Client: The target is a Mut7-C RNAse domain-containing protein from a Euryarchaeota archaeon.

Target sequence: MRFVADAMLARLARWLRMMGYDTLCAADMPVDDDDLLNIALDESRVLLTRDRGLYERAKACDLPAVYVEAKDIVDQLAQLVRELKIELREAPSTMICPSCNGRLVDVEKRDVAGLVPGTVMDTHERFWSCQSCGQVYWEGNHWKKIRETVRKVKEQLKQG

Starting minibinder: QSRMQRLRRLKKRVMRAFRSLFRAYRRFKKRGSKKASREIFRKIMKNYYDYQRGNYDSLEELLKELEEIKELEKLLA

The two are predicted to dock like this:
Amino acid sequence: MRFVADAMLARLARWLRMMGYDTLCAADMPVDDDDLLNIALDESRVLLTRDRGLYERAKACDLPAVYVEAKDIVDQLAQLVRELKIELREAPSTMICPSCNGRLVDVEKRDVAGLVPGTVMDTHERFWSCQSCGQVYWEGNHWKKIRETVRKVKEQLKQG
Amino acid sequence: QSRMQRLRRLKKRVMRAFRSLFRAYRRFKKRGSKKASREIFRKIMKNYYDYQRGNYDSLEELLKELEEIKELEKLLA
């Protein structure tokens, strides 16, 4: 399942990318509502939006869409699990670049010297780099947050 | 050493080129036909997605392709 999100949902898009979901976002591309609908159609993406008017236009065109009112990330992810049955992935090997939606590739530790804090260089051996924006990642810089957020979403879904 | 830093600079240039291309498309969209605008947008999105997935031969060829899309907008305007 792939997504396209309006600019108001940039944080949700980043979280979906961390969970391995290909998610385009209007915050990264200066596009208008018509363009977002065309992306959803042409690339078979679910539209995520906080704009009721855009949501209604998508439904009128029989495009998959979710109207996202909640501002809290736990509530937003719980809504996507309920409505779309998405899997809450925690594995580092499935992550997509949270910053730009780019592909991550393994990189040699020696090649990231000067791009990563020295304390991280001293304690980590495996690094990934985004092929698009060049951002460097390692296991541990996001994973505690991902696990805690997934725990909270699962807890919320049990209650309701 | 500086190879990774040079590559990061080139990737930033490409990302700026895409932002410029999206802005030029928005100006073209106001003047061009809906059919031409839709065709241009599909070309932009194909290259944008290919870049995100590393599906290109060289950054120079990609930048050339993006410039060709801008020239096509001028021809169709």

Consultant: Every structure and binding effect discussed here is inferred by computation, not observed.

Client: The first trial makes four replacements in the binder: Lys11→Trp, Tyr25→His, Arg38→Gln and Tyr51→Asn. How does it fare?

Consultant: It is predicted to bind much worse than the starting design, which remains the baseline. Originally, Lys11 and Tyr51 hydrogen-bond to the target backbone at Gln131 and Ser132, Tyr25 to target Asp35, and Arg38 forms a salt bridge with target Asp42. The variant has no reliable pose, so blame cannot be assigned.

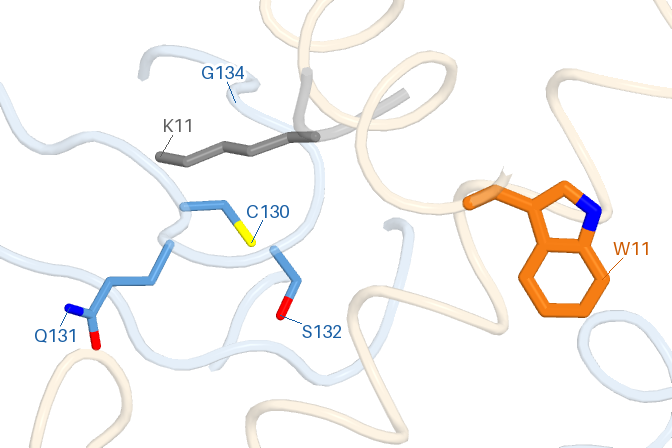
Lys11→Trp, overlaid on the baseline pose near target Gln131 and Ser132, with the old side chain gray, the new one orange and target residues blue. Only one of the repeated predictions is pictured each time, with dashes for its possible hydrogen bonds; the text follows the consensus of the predictions, so the two can differ.

Client: What about Lys29→Ala with Tyr56→Phe?

Consultant: Predicted binding is about unchanged, so the baseline stays. Alanine gives up the first helix's salt bridges to target Asp32 and Asp35, and loop position 56 loses a glancing contact with target Gln131. Those bridges seem dispensable, perhaps because exposed charges are nearly as well satisfied by water.

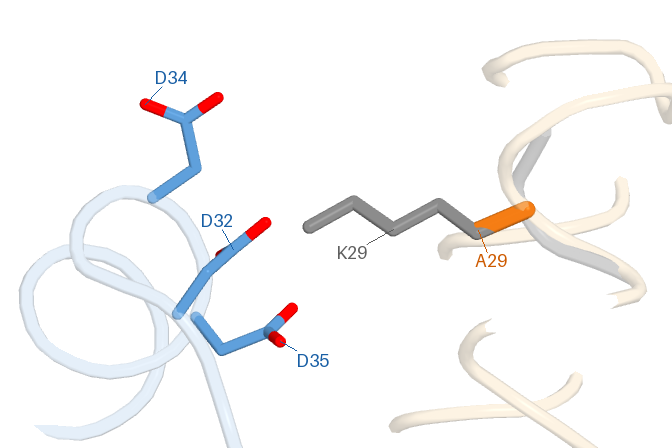
Lys29→Ala beside target Asp32, Asp34 and Asp35.

Client: And Lys11→Pro with Phe41→Tyr?

Consultant: That pair is computed to be highly unfavorable, and no dependable pose emerges. Proline may distort the first helix, while tyrosine adds a hydroxyl where the second helix's Phe41 rests against target Val31, Asp35 and Ile39. Either could be responsible.

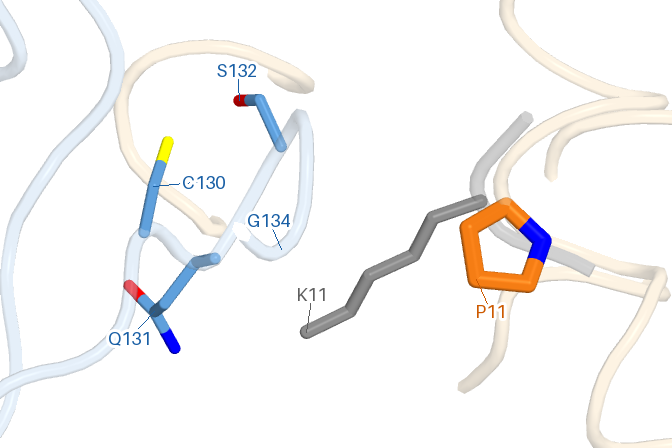
Lys11→Pro, overlaid on the baseline pose near target Gln131 and Ser132.

Client: What do Arg8→Gln and Arg19→Tyr do?

Consultant: They leave expected binding roughly level and are not kept. Glutamine preserves arginine's packing against target Leu115 and Gly134 and its hydrogen bond to the Gly134 backbone, so charge seems unnecessary there. Tyr19 settles onto target Pro30, which arginine only grazed, but binder Tyr49 loses its bond to target Asp22.

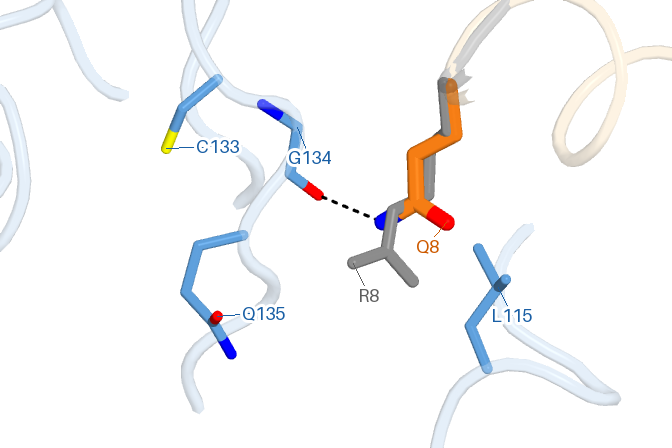
Arg8→Gln near target Leu115 and Gly134.

Client: How about Met4→Arg, Phe22→Trp, Lys29→Asn and Arg38→Asn?

Consultant: This is expected to be a much weaker binder. Position 4 leaves target Leu115, and both asparagines forfeit salt bridges. Phe22 covered target Met29, Pro30 and Val31, whereas the bulkier tryptophan misses Val31. The losses may add up, though none is isolated.

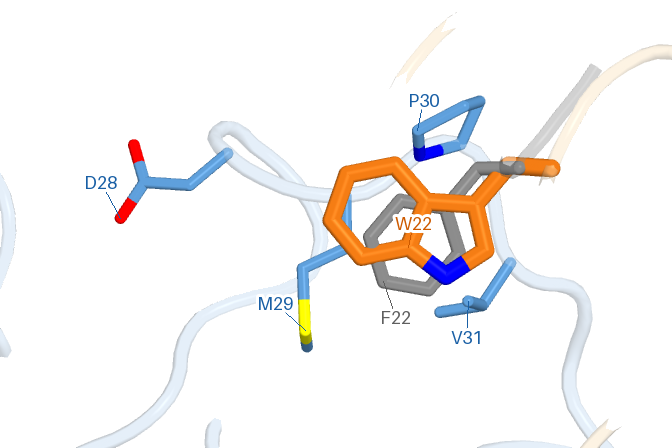
Phe22→Trp beside target Met29, Pro30 and Val31.

Client: What happens with Gln5→Leu, Tyr25→Leu, Phe41→Lys and Tyr48→Phe?

Consultant: The design is predicted to bind far worse, with no trustworthy pose. Leucine cannot make Tyr25's hydrogen bond to target Asp35, and Lys41 would bring a charge toward nonpolar target Val31 and Ile39. Both are plausible costs, but Tyr48, which lies against target Leu24 and Met29, changes too.

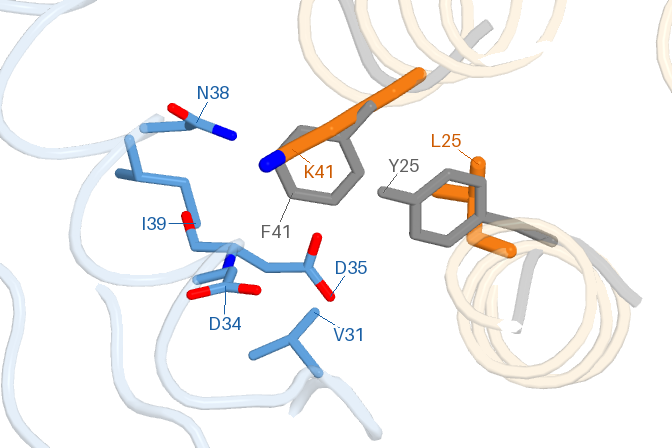
Phe41→Lys and Tyr25→Leu, overlaid on the baseline pose near target Val31, Asp35 and Ile39.

Client: And Arg19→Tyr paired with Lys29→Tyr?

Consultant: The pair is computed to be unfavorable. Tyr19 again meets target Pro30, while Tyr29 trades two salt bridges for a brush with target Asp34. Since Tyr19 was tolerated earlier, suspicion falls on Tyr29. Alanine lost the same bridges harmlessly, so a bulky ring may simply suit this acidic patch poorly.

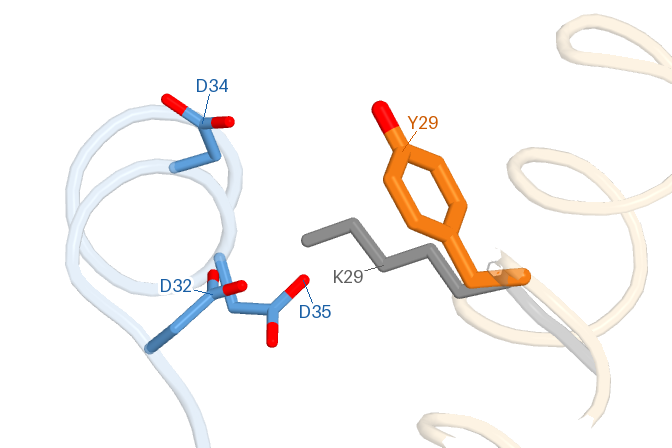
Lys29→Tyr beside target Asp32, Asp34 and Asp35.

Client: What comes of Lys11→Tyr, Lys29→Ala, Arg38→Glu and Tyr48→Phe?

Consultant: A much weaker binder is expected. Tyr11 spreads across target Gln131 through Gly134 but lacks lysine's hydrogen bond. Ala29 and Glu38 make no lasting contact, and Phe48 keeps target Met29 while losing Leu24. Wider contact at one position evidently does not rescue the set.

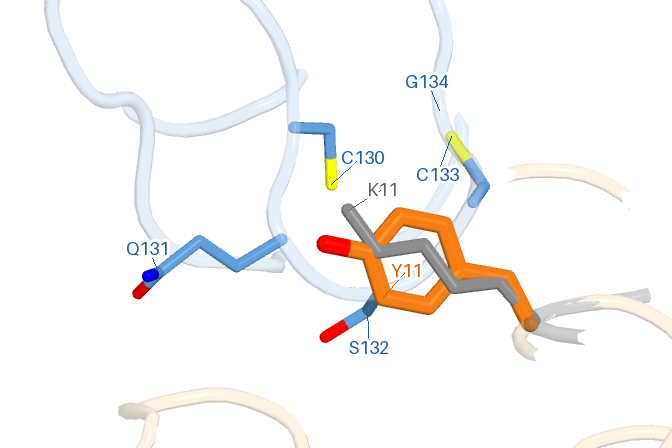
Lys11→Tyr beside target Gln131, Ser132, Cys133 and Gly134.

Client: How do Phe41→Leu and Gln52→Leu fare?

Consultant: This design is predicted to bind better and becomes the baseline. Leu41 keeps target Asp35 and Ile39 but lets go of Val31. Leu52 exchanges glutamine's hydrogen bonds to target Cys100 and Asn101 for packing along Cys100, Asn101 and Gly102, retaining the backbone bond to target Arg103. Binder Met15 also gains target Ser132, while Tyr48 loses target Leu24. Burying a nonpolar side chain against that loop may help, though the two leucines cannot be judged separately.

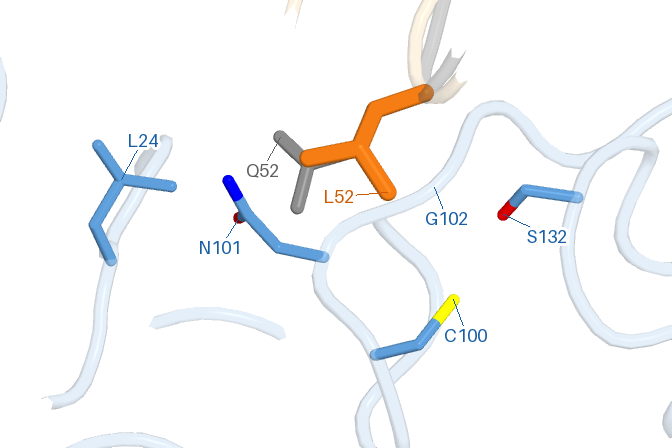
Gln52→Leu beside target Cys100, Asn101 and Gly102.

Client: From there, what about Arg19→Lys, Phe22→Leu, Lys29→Glu and Leu52→Val?

Consultant: Together they are computed to be unfavorable. Glu29 puts a negative charge near target Asp32 and Asp35, and the shorter Val52 reaches only target Asn101. Leu22 loses target Val31, while Lys19 stays peripheral. Repulsion and thinner packing are the likely costs.

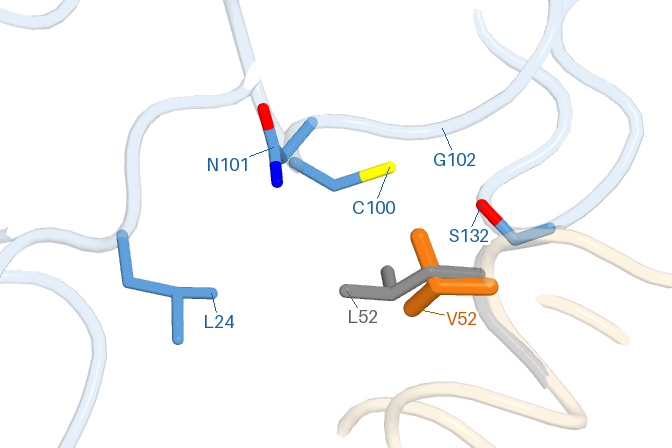
Leu52→Val near target Cys100, Asn101 and Gly102.

Client: And Met4→Ala with Arg38→Asp?

Consultant: Predicted binding hardly moves, and the baseline holds. Ala4 keeps target Leu115 but loses Val107 and Asp111. Binder Arg38's salt bridge to target Asp42 disappears, as does binder Arg42's. New hydrogen bonds, including binder Gln5 to the target Gly114 backbone, may compensate.

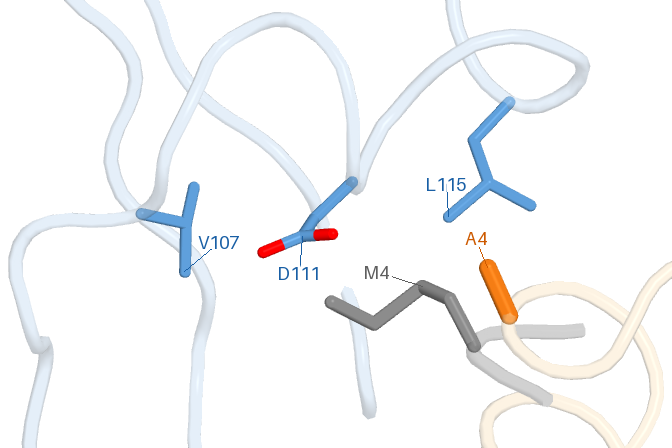
Met4→Ala near target Val107, Asp111 and Leu115.

Client: What follows from Phe22→Ile and Tyr48→Phe?

Consultant: The variant is predicted to bind much worse. Both positions formerly touched target Met29, and now neither holds any stable contact. The binder shifts, and its first helix loses packing on target Leu115 and Ser132. These two residues may jointly seat the binder.

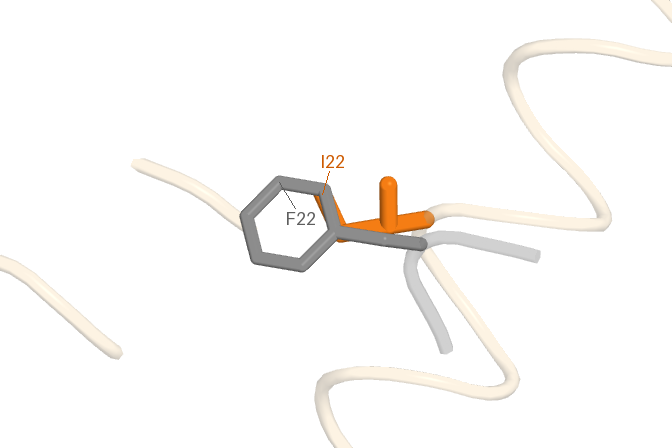
Phe22→Ile, with the old binder overlaid on the new pose and no target residue close enough to draw.

Client: How about Lys12→Arg with Phe22→Leu?

Consultant: The pair is computed to be about neutral and is not adopted. Arg12 hydrogen-bonds to target Gln135 and the Cys133 backbone, which lysine barely reached, yet brings no net gain. Leu22 here covers target Met29, Pro30 and Val31, so that patch apparently needs no aromatic ring.

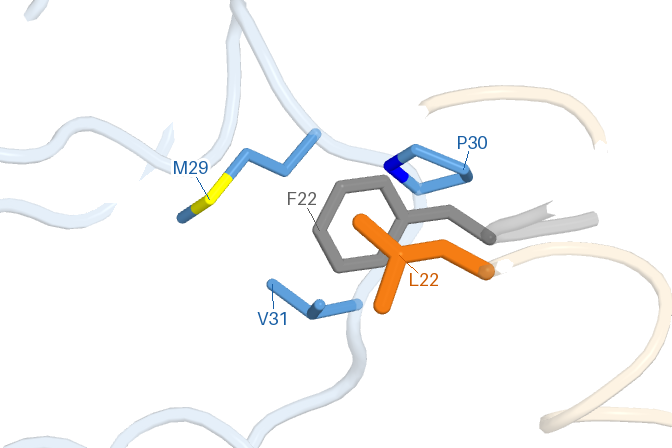
Phe22→Leu beside target Met29, Pro30 and Val31.

Client: And Leu41→Asn with Tyr48→Ile?

Consultant: This is expected to be a far weaker binder, and its placement is uncertain. Asparagine puts a polar amide where leucine met target Asp35 and Ile39, and isoleucine removes the ring lying on target Met29. Both could undermine the nonpolar part of the interface.

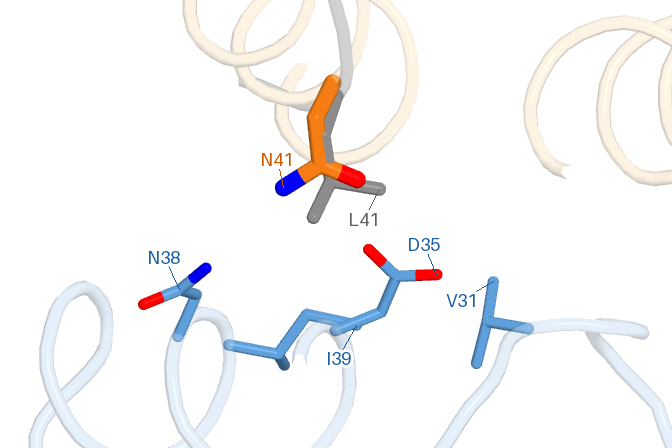
Leu41→Asn, overlaid on the baseline pose near target Asp35 and Ile39.

Client: What about Arg8→Met and Arg19→Leu?

Consultant: They make little predicted difference, so the baseline stands. Met8 retains target Gly134 but loses Leu115, and Leu19 rests on target Pro30. As with tyrosine, extra packing from position 19 yields no evident benefit.

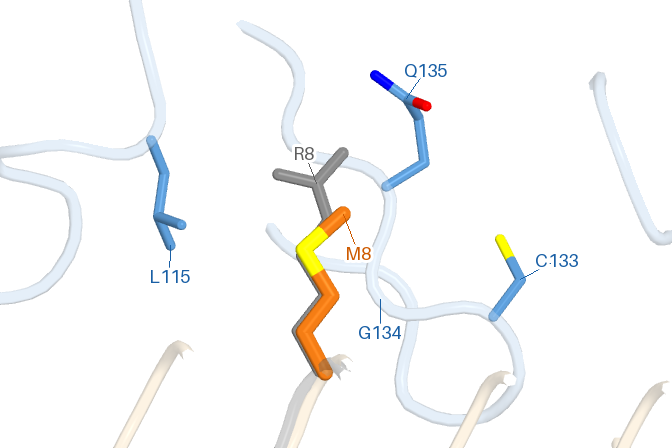
Arg8→Met near target Leu115 and Gly134.

Client: How does the binder take Gln5→Val, Met45→Trp, Tyr48→Trp and Arg53→Phe?

Consultant: The set is computed to be strongly unfavorable. The binder adopts a different pose, with Trp45 on target Pro117 and Trp138, Trp48 on Ser99 and Gln135, and Phe53 around Trp15 and His142. Val5 touches nothing consistently. The tryptophans may be too large for the original surface at target Met29, and phenylalanine cannot replace Arg53's salt bridge to target Asp22.

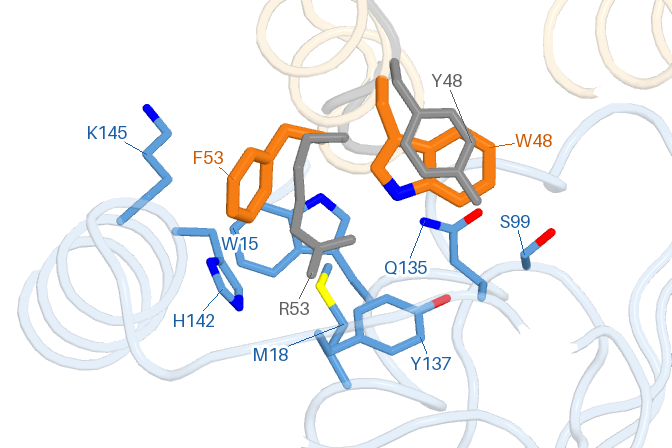
Arg53→Phe and Tyr48→Trp, with the old binder overlaid on the new pose, near target Trp15, Ser99, Gln135 and His142.

Client: What of Leu41→Phe, Met45→Leu, Leu52→Gln and Asp57→Ser?

Consultant: That design is predicted to bind worse. Phe41 and Gln52 recover their original contacts, undoing the earlier favorable pair. Leu45 keeps target Ile39 but swaps Met29 for Glu43, and position 57 stays clear of the target. The result fits a preference for the leucine pair, although Met45→Leu may contribute.

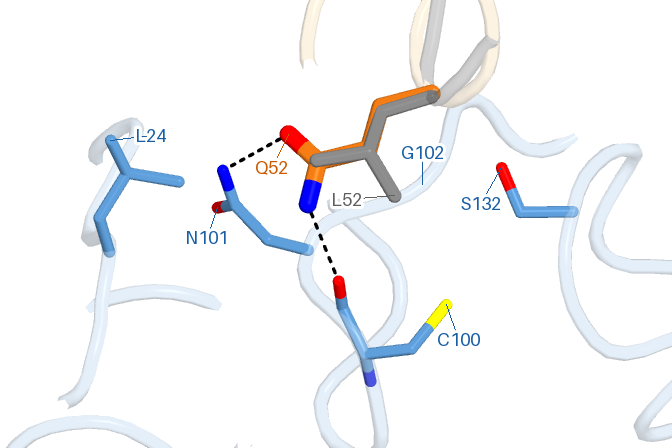
Leu52→Gln beside target Cys100, Asn101 and Gly102.

Client: And Gln5→Arg, Arg8→Gln, Lys11→Gln and Arg26→Ile?

Consultant: This is expected to be a stronger binder and becomes the baseline. Arg5, Gln8 and Gln11 add hydrogen bonds to the target backbone at Gly114, Gly134 and Gln131, respectively, and Gln11 extends its packing to Cys133 and Gly134. Position 26 moves from target Pro30 to Val31, a natural partner for isoleucine. Satisfying exposed backbone groups plausibly helps, but no single replacement can take the credit.

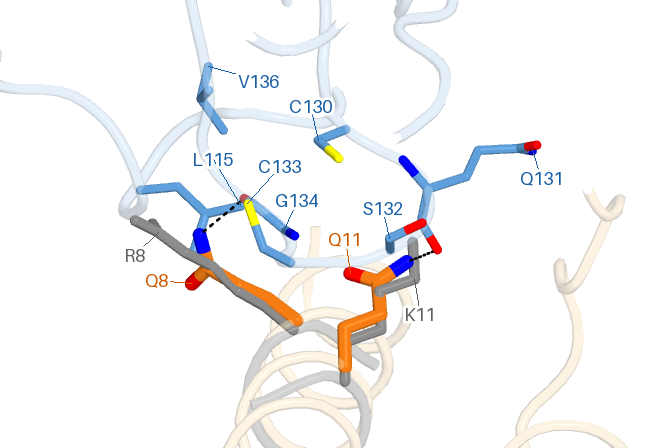
Lys11→Gln and Arg8→Gln near target Gln131, Ser132, Cys133 and Gly134.

Client: Which design is best overall?

Consultant: That one, which is predicted to bind better than the start and has a confidently modelled interface. It carries Gln5→Arg, Arg8→Gln, Lys11→Gln, Arg26→Ile, Phe41→Leu and Gln52→Leu.

Final sequence: QSRMRRLQRLQKRVMRAFRSLFRAYIRFKKRGSKKASREILRKIMKNYYDYLRGNYDSLEELLKELEEIKELEKLLA

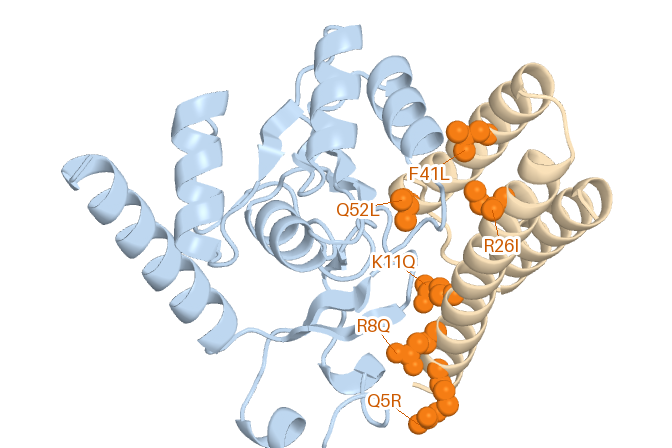
The whole final complex, with the target pale blue, the binder pale orange and side chains that differ from the start as orange spheres.

Client: So what does this target want from a binder?

Consultant: The predictions favor nonpolar cover over target Met29, Pro30, Val31 and the nearby helix, supplied by binder Phe22 or Leu22, Ile26, Leu41, Met45 and Tyr48. Every design that replaces Tyr48 fares much worse, though it never changes alone.

Along the target's loops, they favor Leu52 against Cys100 to Gly102, and backbone hydrogen bonds from binder Arg5, Gln8, Gln11 and Tyr51. Binder Tyr25 and Arg53, which engage target Asp35 and Asp22, look worth keeping, while the salt bridges from positions 29 and 38 appear expendable.

With the caution that replacements always come in groups, the predictions argue against polar or charged side chains at binder position 41, glutamate or tyrosine at 29, proline in the first helix, and tryptophans crowding the surface around target Met29.